Student: The target is a nitroreductase family protein from Christensenella.

Target sequence: MKMKLEEAIEGRRSIRTLEKGEHIGRKKIEEILKVARHAPNSYNMQGSRVVVLFDGESDQFWDITRDELRKVTPPDGFARTEKKLDGFRSGNGTLLFYEDMDLVEQMKENFPLYADKFDHWAQQNNAIFQYAVWLELYANDIAASLQHYNPLVDDAVAKRWDIPDEWLMIAQMPFGKAAEEPAPRSFKPLDEIVRFYE

Starting nanobody, numbered sequentially: QVQLQESGGGLVQAGGSLRLSCAVSGSLNSFLPMDWYRQAPGKQRELVASLEVDDGTDYADSVKGRFTITRDNAKNTVYLQMNSLKPEDTAVYYCHALEVTTGPKYTVYLYWGQGTQVTVSS

Co-folded model of the target and the binder:
Amino acid sequence: MKMKLEEAIEGRRSIRTLEKGEHIGRKKIEEILKVARHAPNSYNMQGSRVVVLFDGESDQFWDITRDELRKVTPPDGFARTEKKLDGFRSGNGTLLFYEDMDLVEQMKENFPLYADKFDHWAQQNNAIFQYAVWLELYANDIAASLQHYNPLVDDAVAKRWDIPDEWLMIAQMPFGKAAEEPAPRSFKPLDEIVRFYE
Amino acid sequence: QVQLQESGGGLVQAGGSLRLSCAVSGSLNSFLPMDWYRQAPGKQRELVASLEVDDGTDYADSVKGRFTITRDNAKNTVYLQMNSLKPEDTAVYYCHALEVTTGPKYTVYLYWGQGTQVTVSS
């Protein structure tokens, strides 16, 4: 039976410490992405791009990230960073989220009255898509977290995987089997975040 | 700029408990990842406990189940509750914060307290 939407929204958590679960291959991720691409986006511009790194390719991404962080992190405090990266590296793979910035610039040209909005809308579109992917991963019993080692890693990653120059890295989502309990969770009172007018 | 000040160290008998405090002050307030490290005589400084901004925690294997890291945002204070203390827990304990900034470039800053001595007698 498929998971109810409410169940997925309430149950999906950031899981940073991963391990390898059952094999997660191209076909499974394609199925997930085919659902997630139904995420809405302004003007149906479809500017979100994804690189999917499995197994050893994912290991290399986190090794690059570690090397770049080591260049900018004083050595006496690197232990916590390395432990976090090991948690991401230990999973099944990593999704790299990008936005096609040539398309964003084209939309500014096509709709000049809204030109100052498209950078913001592109970020919103990508975030909605990221969340849709995350919900689908969770519904398929795949844990994940959302990471932002951009812009530190962008040049090295672009060289390693021949990323188009116009693609802007937005986020990284390591995925796998949960190897930790989720962090505790609290909510602001609803009346602090909602106003009703009838 | 973040400033950290530890307190609560002292002498305690094996099996006892102690709570360390780390007061956090500065322009960024209390929304940084926070850690406790320790350094025993003649040993390298080791990570003991980590607290993420979302209150996710992680612990060294040697202290898991005995130590608990928590935060009180109203007091801008991070705590390390140490239970079932052993002589091998004897060390100087350091509060630590990590800050990442992206302008003008990606930069990682580390902030350390001065340390507080914990001595566990047999």
């Amino acid at each position: 039976m498929k998971m109810k939407l409410e169940e997925a929204i309430e149950g999906r958590r950031s899981i940073r410490t991963l391990e390898k679960g059952e094999h997660i291959g191209r076909k499974k991720i394609e199925e997930i992405l085919k659902v997630a691409r139904h995420a809405p986006n302004s003007y149906n511009m479809q500017g979100s791009r994804v690189v999917v790194l499995f197994d050893g390719e994912s290991d290399q991404f986190w090794d690059i990230t570690r090397d770049e962080l080591r260049k900018v992190t004083p050595p006496d405090g690197f232990a916590r960073t390395e432990k976090k990266l090991d948690g991401f590296r230990s999973g099944n793979g990593t999704l790299l989220f990008y936005e096609d910035m040539d398309l964003v610039e084209q939309m500014k040209e096509n709709f000049p009255l809204y030109a100052d909005k498209f950078d913001h809308w592109a970020q919103q579109n990508n975030a909605i898509f990221q969340y849709a992917v995350w919900l689908e991963l969770y519904a398929n019993d795949i844990a994940a977290s959302l990471q932002h080692y951009n812009p530190l890693v962008d040049d090295a990653v672009a060289k390693r995987w021949d990323i188009p120059d116009e693609w802007l890295m937005i986020a990284q989502m390591p995925f796998g089997k949960a190897a930790e309990e989720p962090a505790p969770r609290s909510f602001k009172p609803l009346d602090e975040i909602v106003r009703f007018y009838e | 700029q973040v400033q950290l000040q530890e307190s609560g160290g002292g002498l305690v008998q094996a099996g006892g408990s102690l709570r360390l405090s780390c007061a956090v002050s500065g322009s960024l307030n209390s929304f940084l990842p926070m850690d406790w490290y320790r350094q025993a005589p003649g040993k390298q400084r080791e990570l003991v406990a980590s607290l993420e901004v979302d209150d996710g925690t992680d612990y060294a294997d040697s202290v898991k189940g005995r130590f608990t890291i928590t935060r009180d945002n109203a007091k801008n204070t991070v705590y390390l509750q140490m239970n079932s203390l052993k002589p091998e827990d004897t060390a100087v304990y350091y509060c630590h914060a990590l800050e990442v900034t992206t302008g003008p470039k990606y930069t990682v800053y580390l902030y350390w307290g001065q340390g507080t001595q914990v001595t566990v007698s047999s």

The binding effects and structures discussed here are computed, not measured.

What does P to A at position 33 do?

Tutor: It is expected to reduce affinity sharply. The binder's P33, in CDR1, only grazes target R80, yet alanine leaves no reliable binding pose. Proline's rigid ring may matter for the loop's shape.

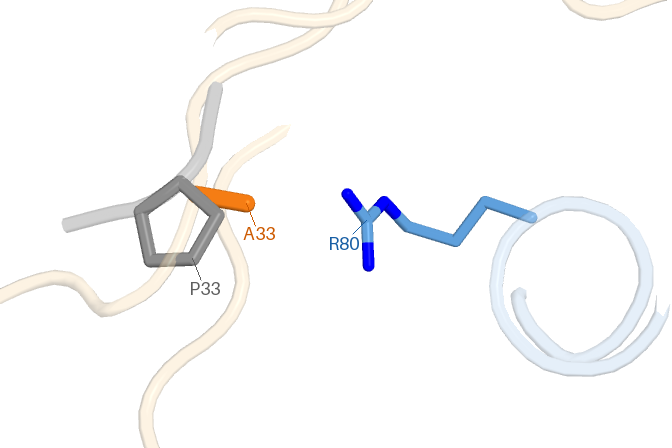
P to A at position 33 near target R80, with the old side chain gray, the new one orange and target residues blue. Dashes in these pictures mark polar contacts in a single prediction; the text counts only contacts that most of the models share.

Student: And D to E at position 35?

Tutor: That design ranks far lower. D35, also in CDR1, rests against target R80 and forms a salt bridge with it. Glutamate keeps the charge but gives no dependable pose, suggesting that its extra length does not fit.

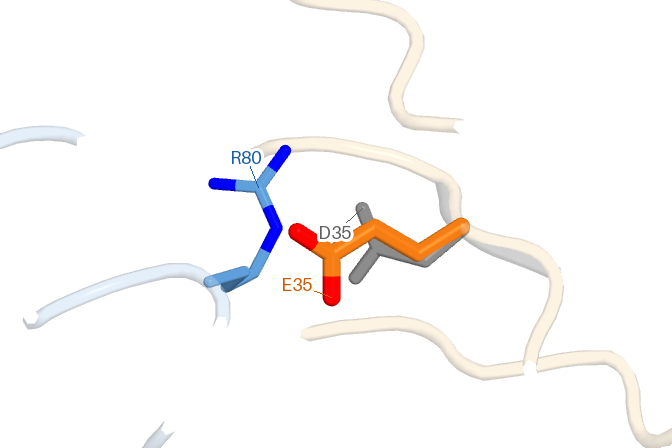
D to E at position 35, laid onto the parent's pose beside target R80.

Student: What about L to E at position 110?

Tutor: This swap is expected to enhance affinity, and the design becomes the parent sequence. In CDR3, L110 lies against target P74 and G77. Glutamate keeps the P74 contact and hydrogen-bonds to the G77 backbone, which leucine's side chain cannot do. The binder's framework Y37 also gains a hydrogen bond to that backbone and contact with target G77 and A79, while binder W112 loses its hydrogen bond to target D76. A polar group seems to suit this target loop.

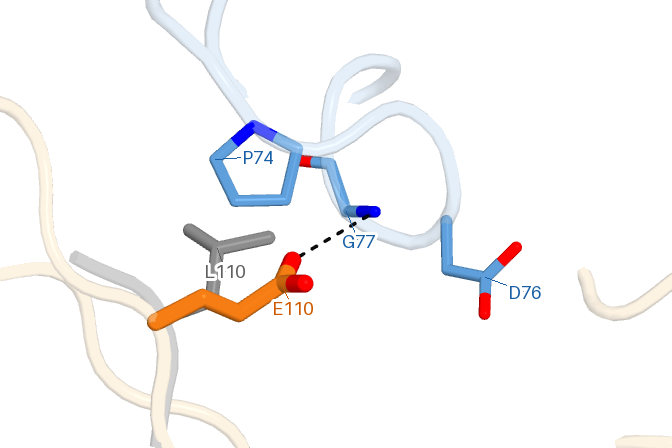
L to E at position 110, with target P74, D76 and G77.

Student: Suppose we combine P to A at position 33 with K to T at position 105?

Tutor: The pair is predicted to bind much more weakly, with no trustworthy pose. The binder's K105, in CDR3, has no lasting target contact to lose. The proline swap was already damaging alone, so it is the likelier cause.

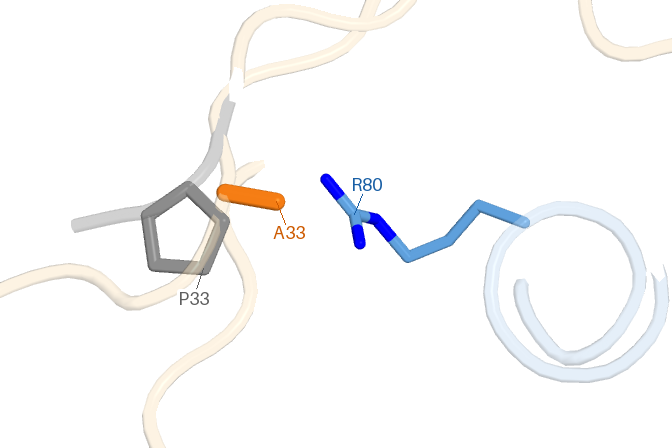
P to A at position 33, overlaid on the parent's pose near target R80.

Student: How does Y to S at position 106 fare?

Tutor: It ranks far lower. Y106 in CDR3 sits against target L69, V72 and L152, whereas serine only brushes L152. Binder L98 shifts from target R80 to T73, and binder T102 gains contact with target Y149 and a hydrogen bond to the H148 backbone. These apparently cannot replace an aromatic ring covering a hydrophobic patch.

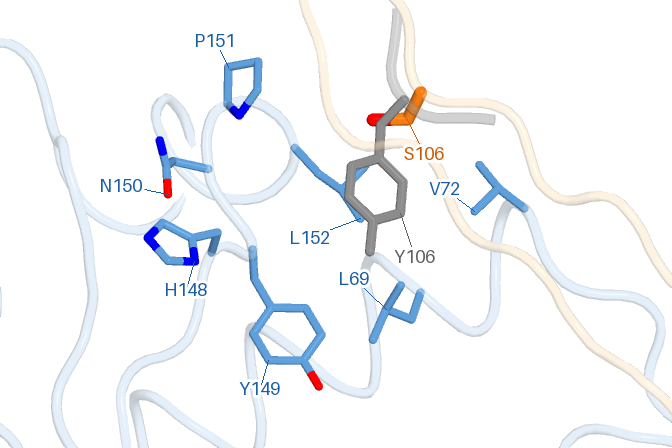
Y to S at position 106, with target residues including L69, V72 and L152.

Student: And F to G at position 31 with K to T at position 105?

Tutor: Predicted affinity is about the same, and the parent sequence stays. Neither CDR1 position 31 nor position 105 holds a steady target contact, before or after. Binder H96 loses its contact with target G77 at no evident cost.

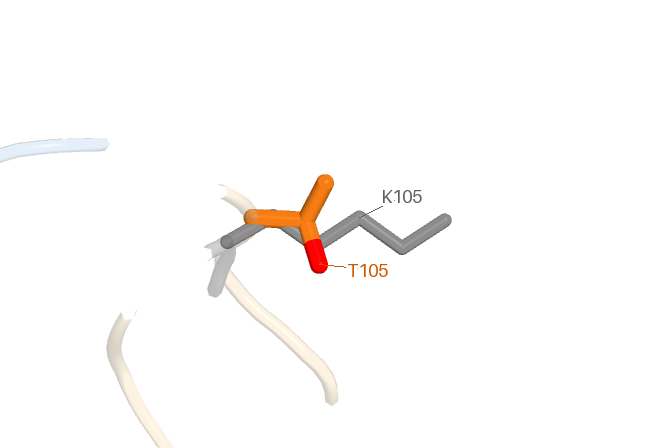
K to T at position 105, with no target residue near enough to draw.

Student: What of L to S at position 51 with Y to M at position 59?

Tutor: Much weaker binding is predicted. Both sit in CDR2. L51 only skims target R80, and serine gains a backbone hydrogen bond to it; position 59 keeps its backbone hydrogen bond to target K83. These contacts do not explain the drop, and neither swap can be singled out.

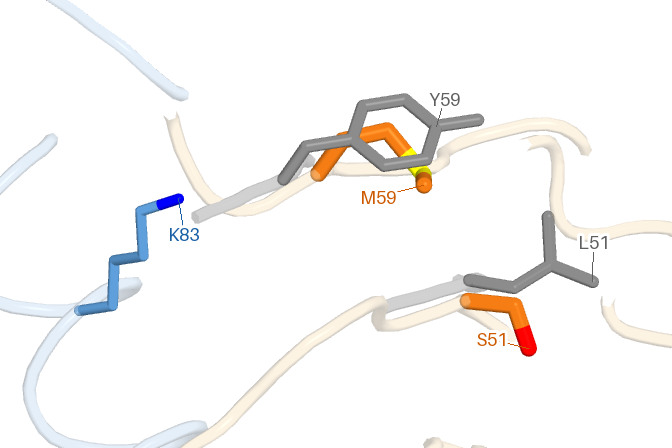
Y to M at position 59 and L to S at position 51, with target K83.

Student: How about P to V at position 33 with L to W at position 51?

Tutor: The design ranks much lower and has no convincing pose. Both original residues touch target R80 only lightly. Losing proline's rigidity, adding tryptophan's bulk, or both could disturb the binder there.

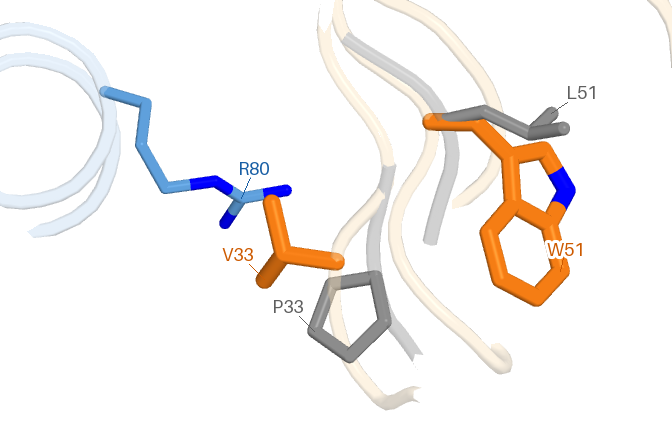
P to V at position 33 and L to W at position 51, laid onto the parent's pose near target R80.

Student: What does K to T at position 105 do alone?

Tutor: Expected affinity hardly changes, so the swap is not kept. Neither lysine nor threonine engages the target steadily. This supports blaming the proline swap in their earlier pairing.

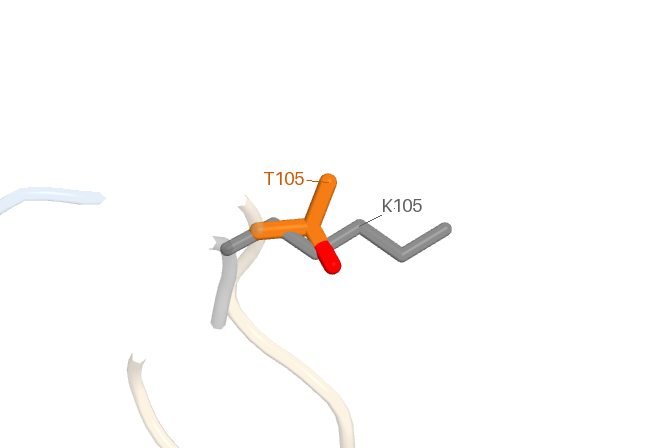
K to T at position 105, with no target residue within drawing range.

Student: And P to A at position 33 alone, in the parent sequence carrying E110?

Tutor: It ranks far lower here too. Proline's light touch on target R80 gives way to no settled pose, so E110 does not compensate.

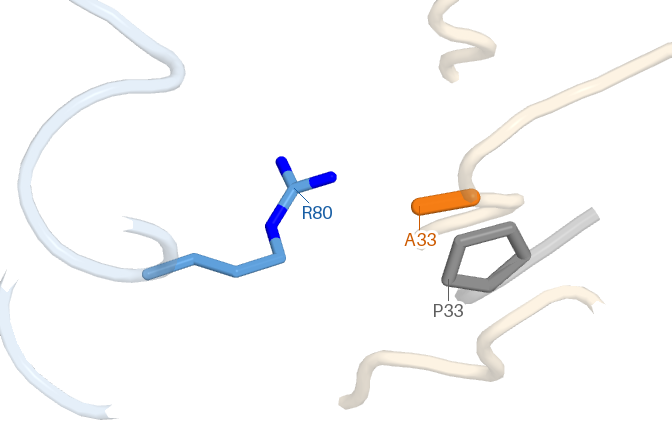
P to A at position 33, beside target R80.

Student: What happens with Y to K at position 106 and E to D at position 110?

Tutor: Together they are expected to reduce affinity greatly. Lysine still touches target L152 and hydrogen-bonds to the H148 and N150 backbones, but gives up L69 and V72. Aspartate keeps target P74 without the G77 hydrogen bond, and binder Y59 loses its bond to target K83. Given the serine result, I suspect the missing ring, though this pair cannot establish that.

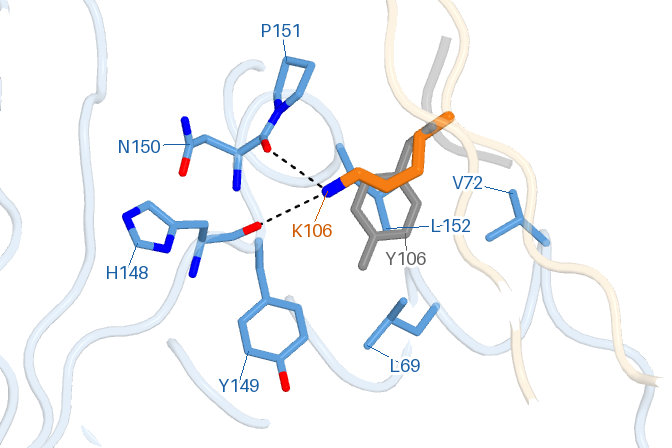
Y to K at position 106, with target residues including L69, V72, H148, N150 and L152.

Student: And D to W at position 55?

Tutor: This design is predicted to bind far more weakly. D55 in CDR2 makes only glancing contact with target A183 and P184, and tryptophan yields no reliable pose. The large ring may crowd the site, or the lost charge may matter.

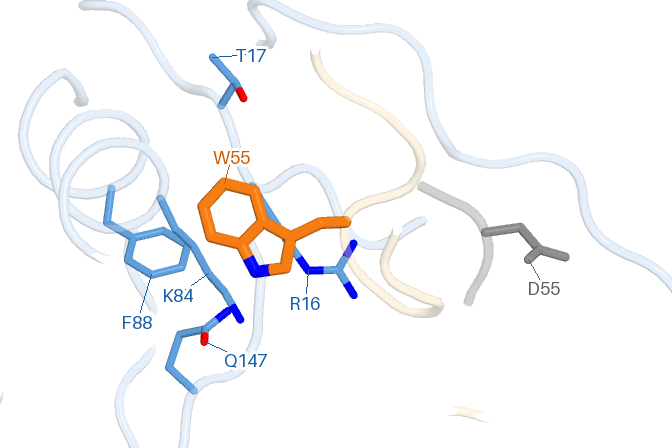
D to W at position 55, overlaid on the parent's pose with target residues including R16, K84 and F88.

Student: What about L to M at position 51?

Tutor: It ranks about level with the parent sequence, which stays. Methionine grazes target R80 as leucine does, and a similarly sized hydrophobic residue seems acceptable. Binder Y59 loses its backbone hydrogen bond to target K83, so that bond looks dispensable.

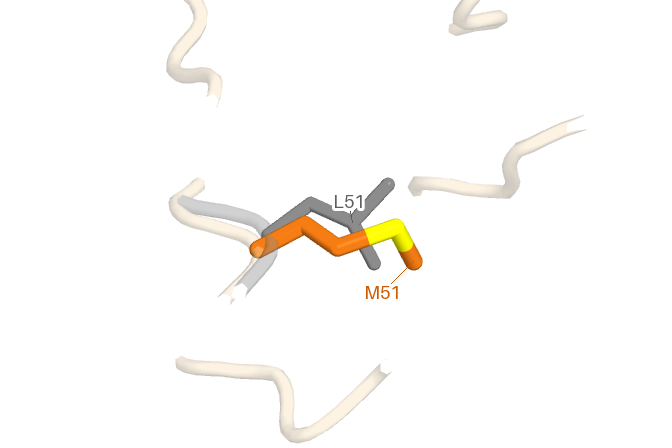
L to M at position 51, with no target residue close enough to show.

Student: How does D to E at position 35 fare alongside E110?

Tutor: Again, a large reduction in affinity is expected. Aspartate's salt bridge to target R80 is replaced by no dependable pose, so charge alone seems insufficient.

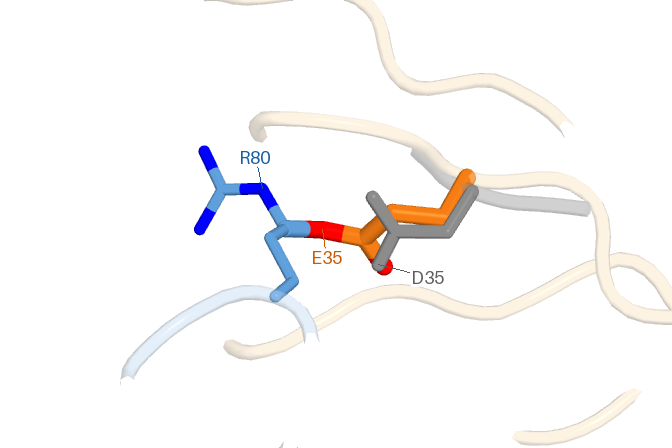
D to E at position 35, next to target R80.

Student: And D to A at position 35?

Tutor: Alanine ranks far lower, also without a credible pose. It is small, but cannot form a salt bridge with target R80. Taken with glutamate, this suggests the position needs both a negative charge and a short reach.

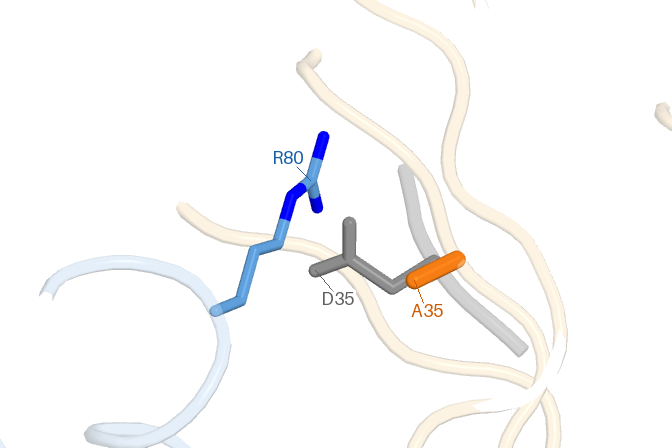
D to A at position 35, with target R80.

Student: What about S to E at position 50 with D to Y at position 54?

Tutor: The prediction is much weaker binding, with the pose left uncertain. In CDR2, S50 just brushes target R80, while D54 forms a salt bridge with target R16. Glutamate may crowd the first site, and tyrosine removes the charge at the second; their effects cannot be separated.

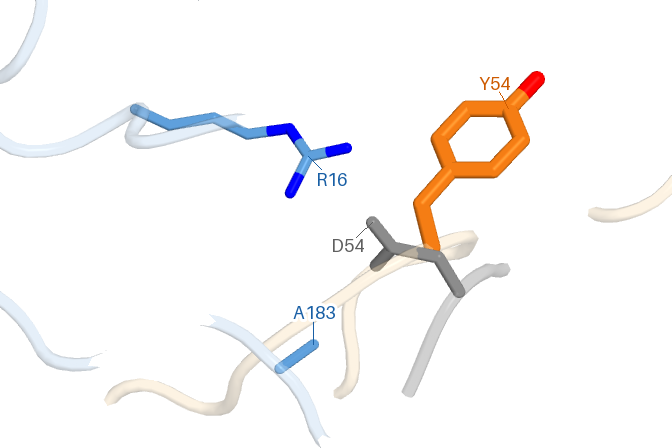
D to Y at position 54, laid onto the parent's pose with target R16 and A183.

Student: And P to Y at position 33?

Tutor: That ranks far lower. The faint contact with target R80 is replaced by no reliable pose. Since small and large replacements both fare badly, proline's backbone constraint is a likelier explanation than size.

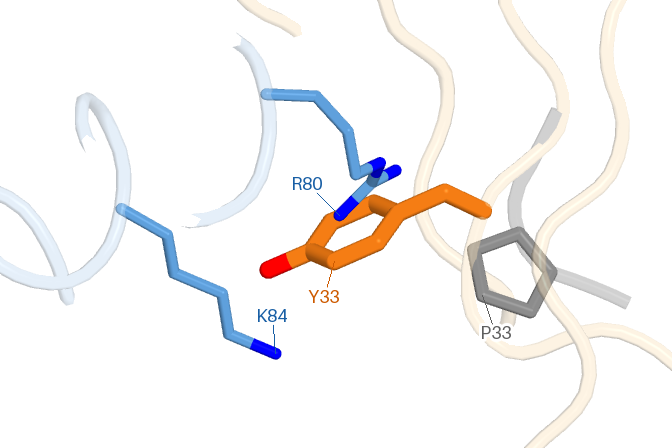
P to Y at position 33, overlaid on the parent's pose with target R80 and K84.

Student: What do T to I at position 101 and E to D at position 110 do?

Tutor: They are predicted to bind more tightly, giving a new parent sequence. Position 101 in CDR3 has no steady target contact with either residue. D110 stays against target P74 but loses the G77 hydrogen bond; binder Y59 and H96 lose their contacts with target K83 and G77, respectively. The contacts do not explain the gain, and neither swap alone can take the credit. Still, D110's presence here points further toward lysine as the problem in the earlier pair.

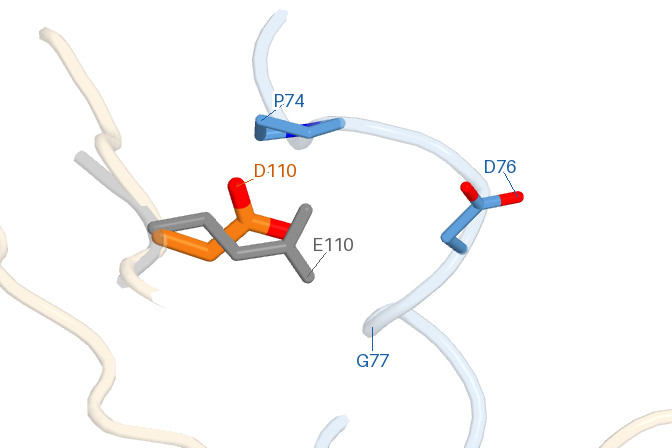
E to D at position 110, with target P74, D76 and G77.

Student: Which design is best overall?

Tutor: That one, which differs from the start by T to I at position 101 and L to D at position 110. It ranks far higher than the start, with a confidently predicted interface.

Final sequence: QVQLQESGGGLVQAGGSLRLSCAVSGSLNSFLPMDWYRQAPGKQRELVASLEVDDGTDYADSVKGRFTITRDNAKNTVYLQMNSLKPEDTAVYYCHALEVITGPKYTVYDYWGQGTQVTVSS

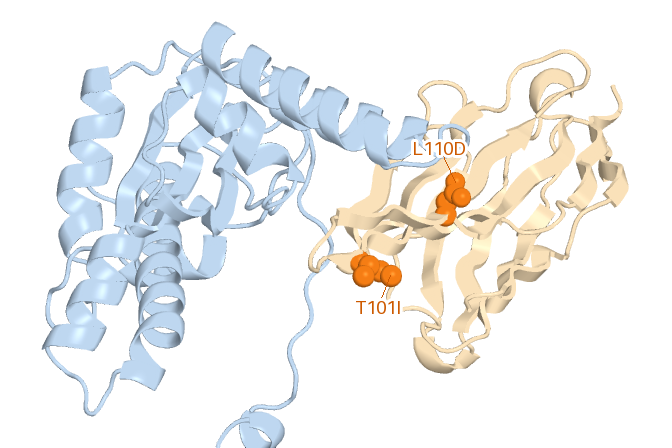
The final complex, with the target pale blue, the binder pale orange and side chains that differ from the start as orange spheres.

Student: So what does this target want from a binder?

Tutor: The predictions favor acidic side chains facing its basic residues: binder D35 with R80, E52 with R80 and K84, D54 with R16, and D58 with K83. Of these, only position 35 is changed in isolation, and aspartate is preferred there.

They also favor an aromatic residue at binder position 106, against target L69 and L152, and an acidic one at 110, beside target P74. Binder Y37, L47, L98, V108 and W112 add contacts across the target's stretch from V72 to K83, though none is itself varied.

Binder positions 31 and 105 appear tolerant, and 51 accepts methionine. The predictions argue against replacing P33, lengthening or neutralizing D35, putting tryptophan at 55, or trading Y106 for a small polar residue or, probably, a charged one.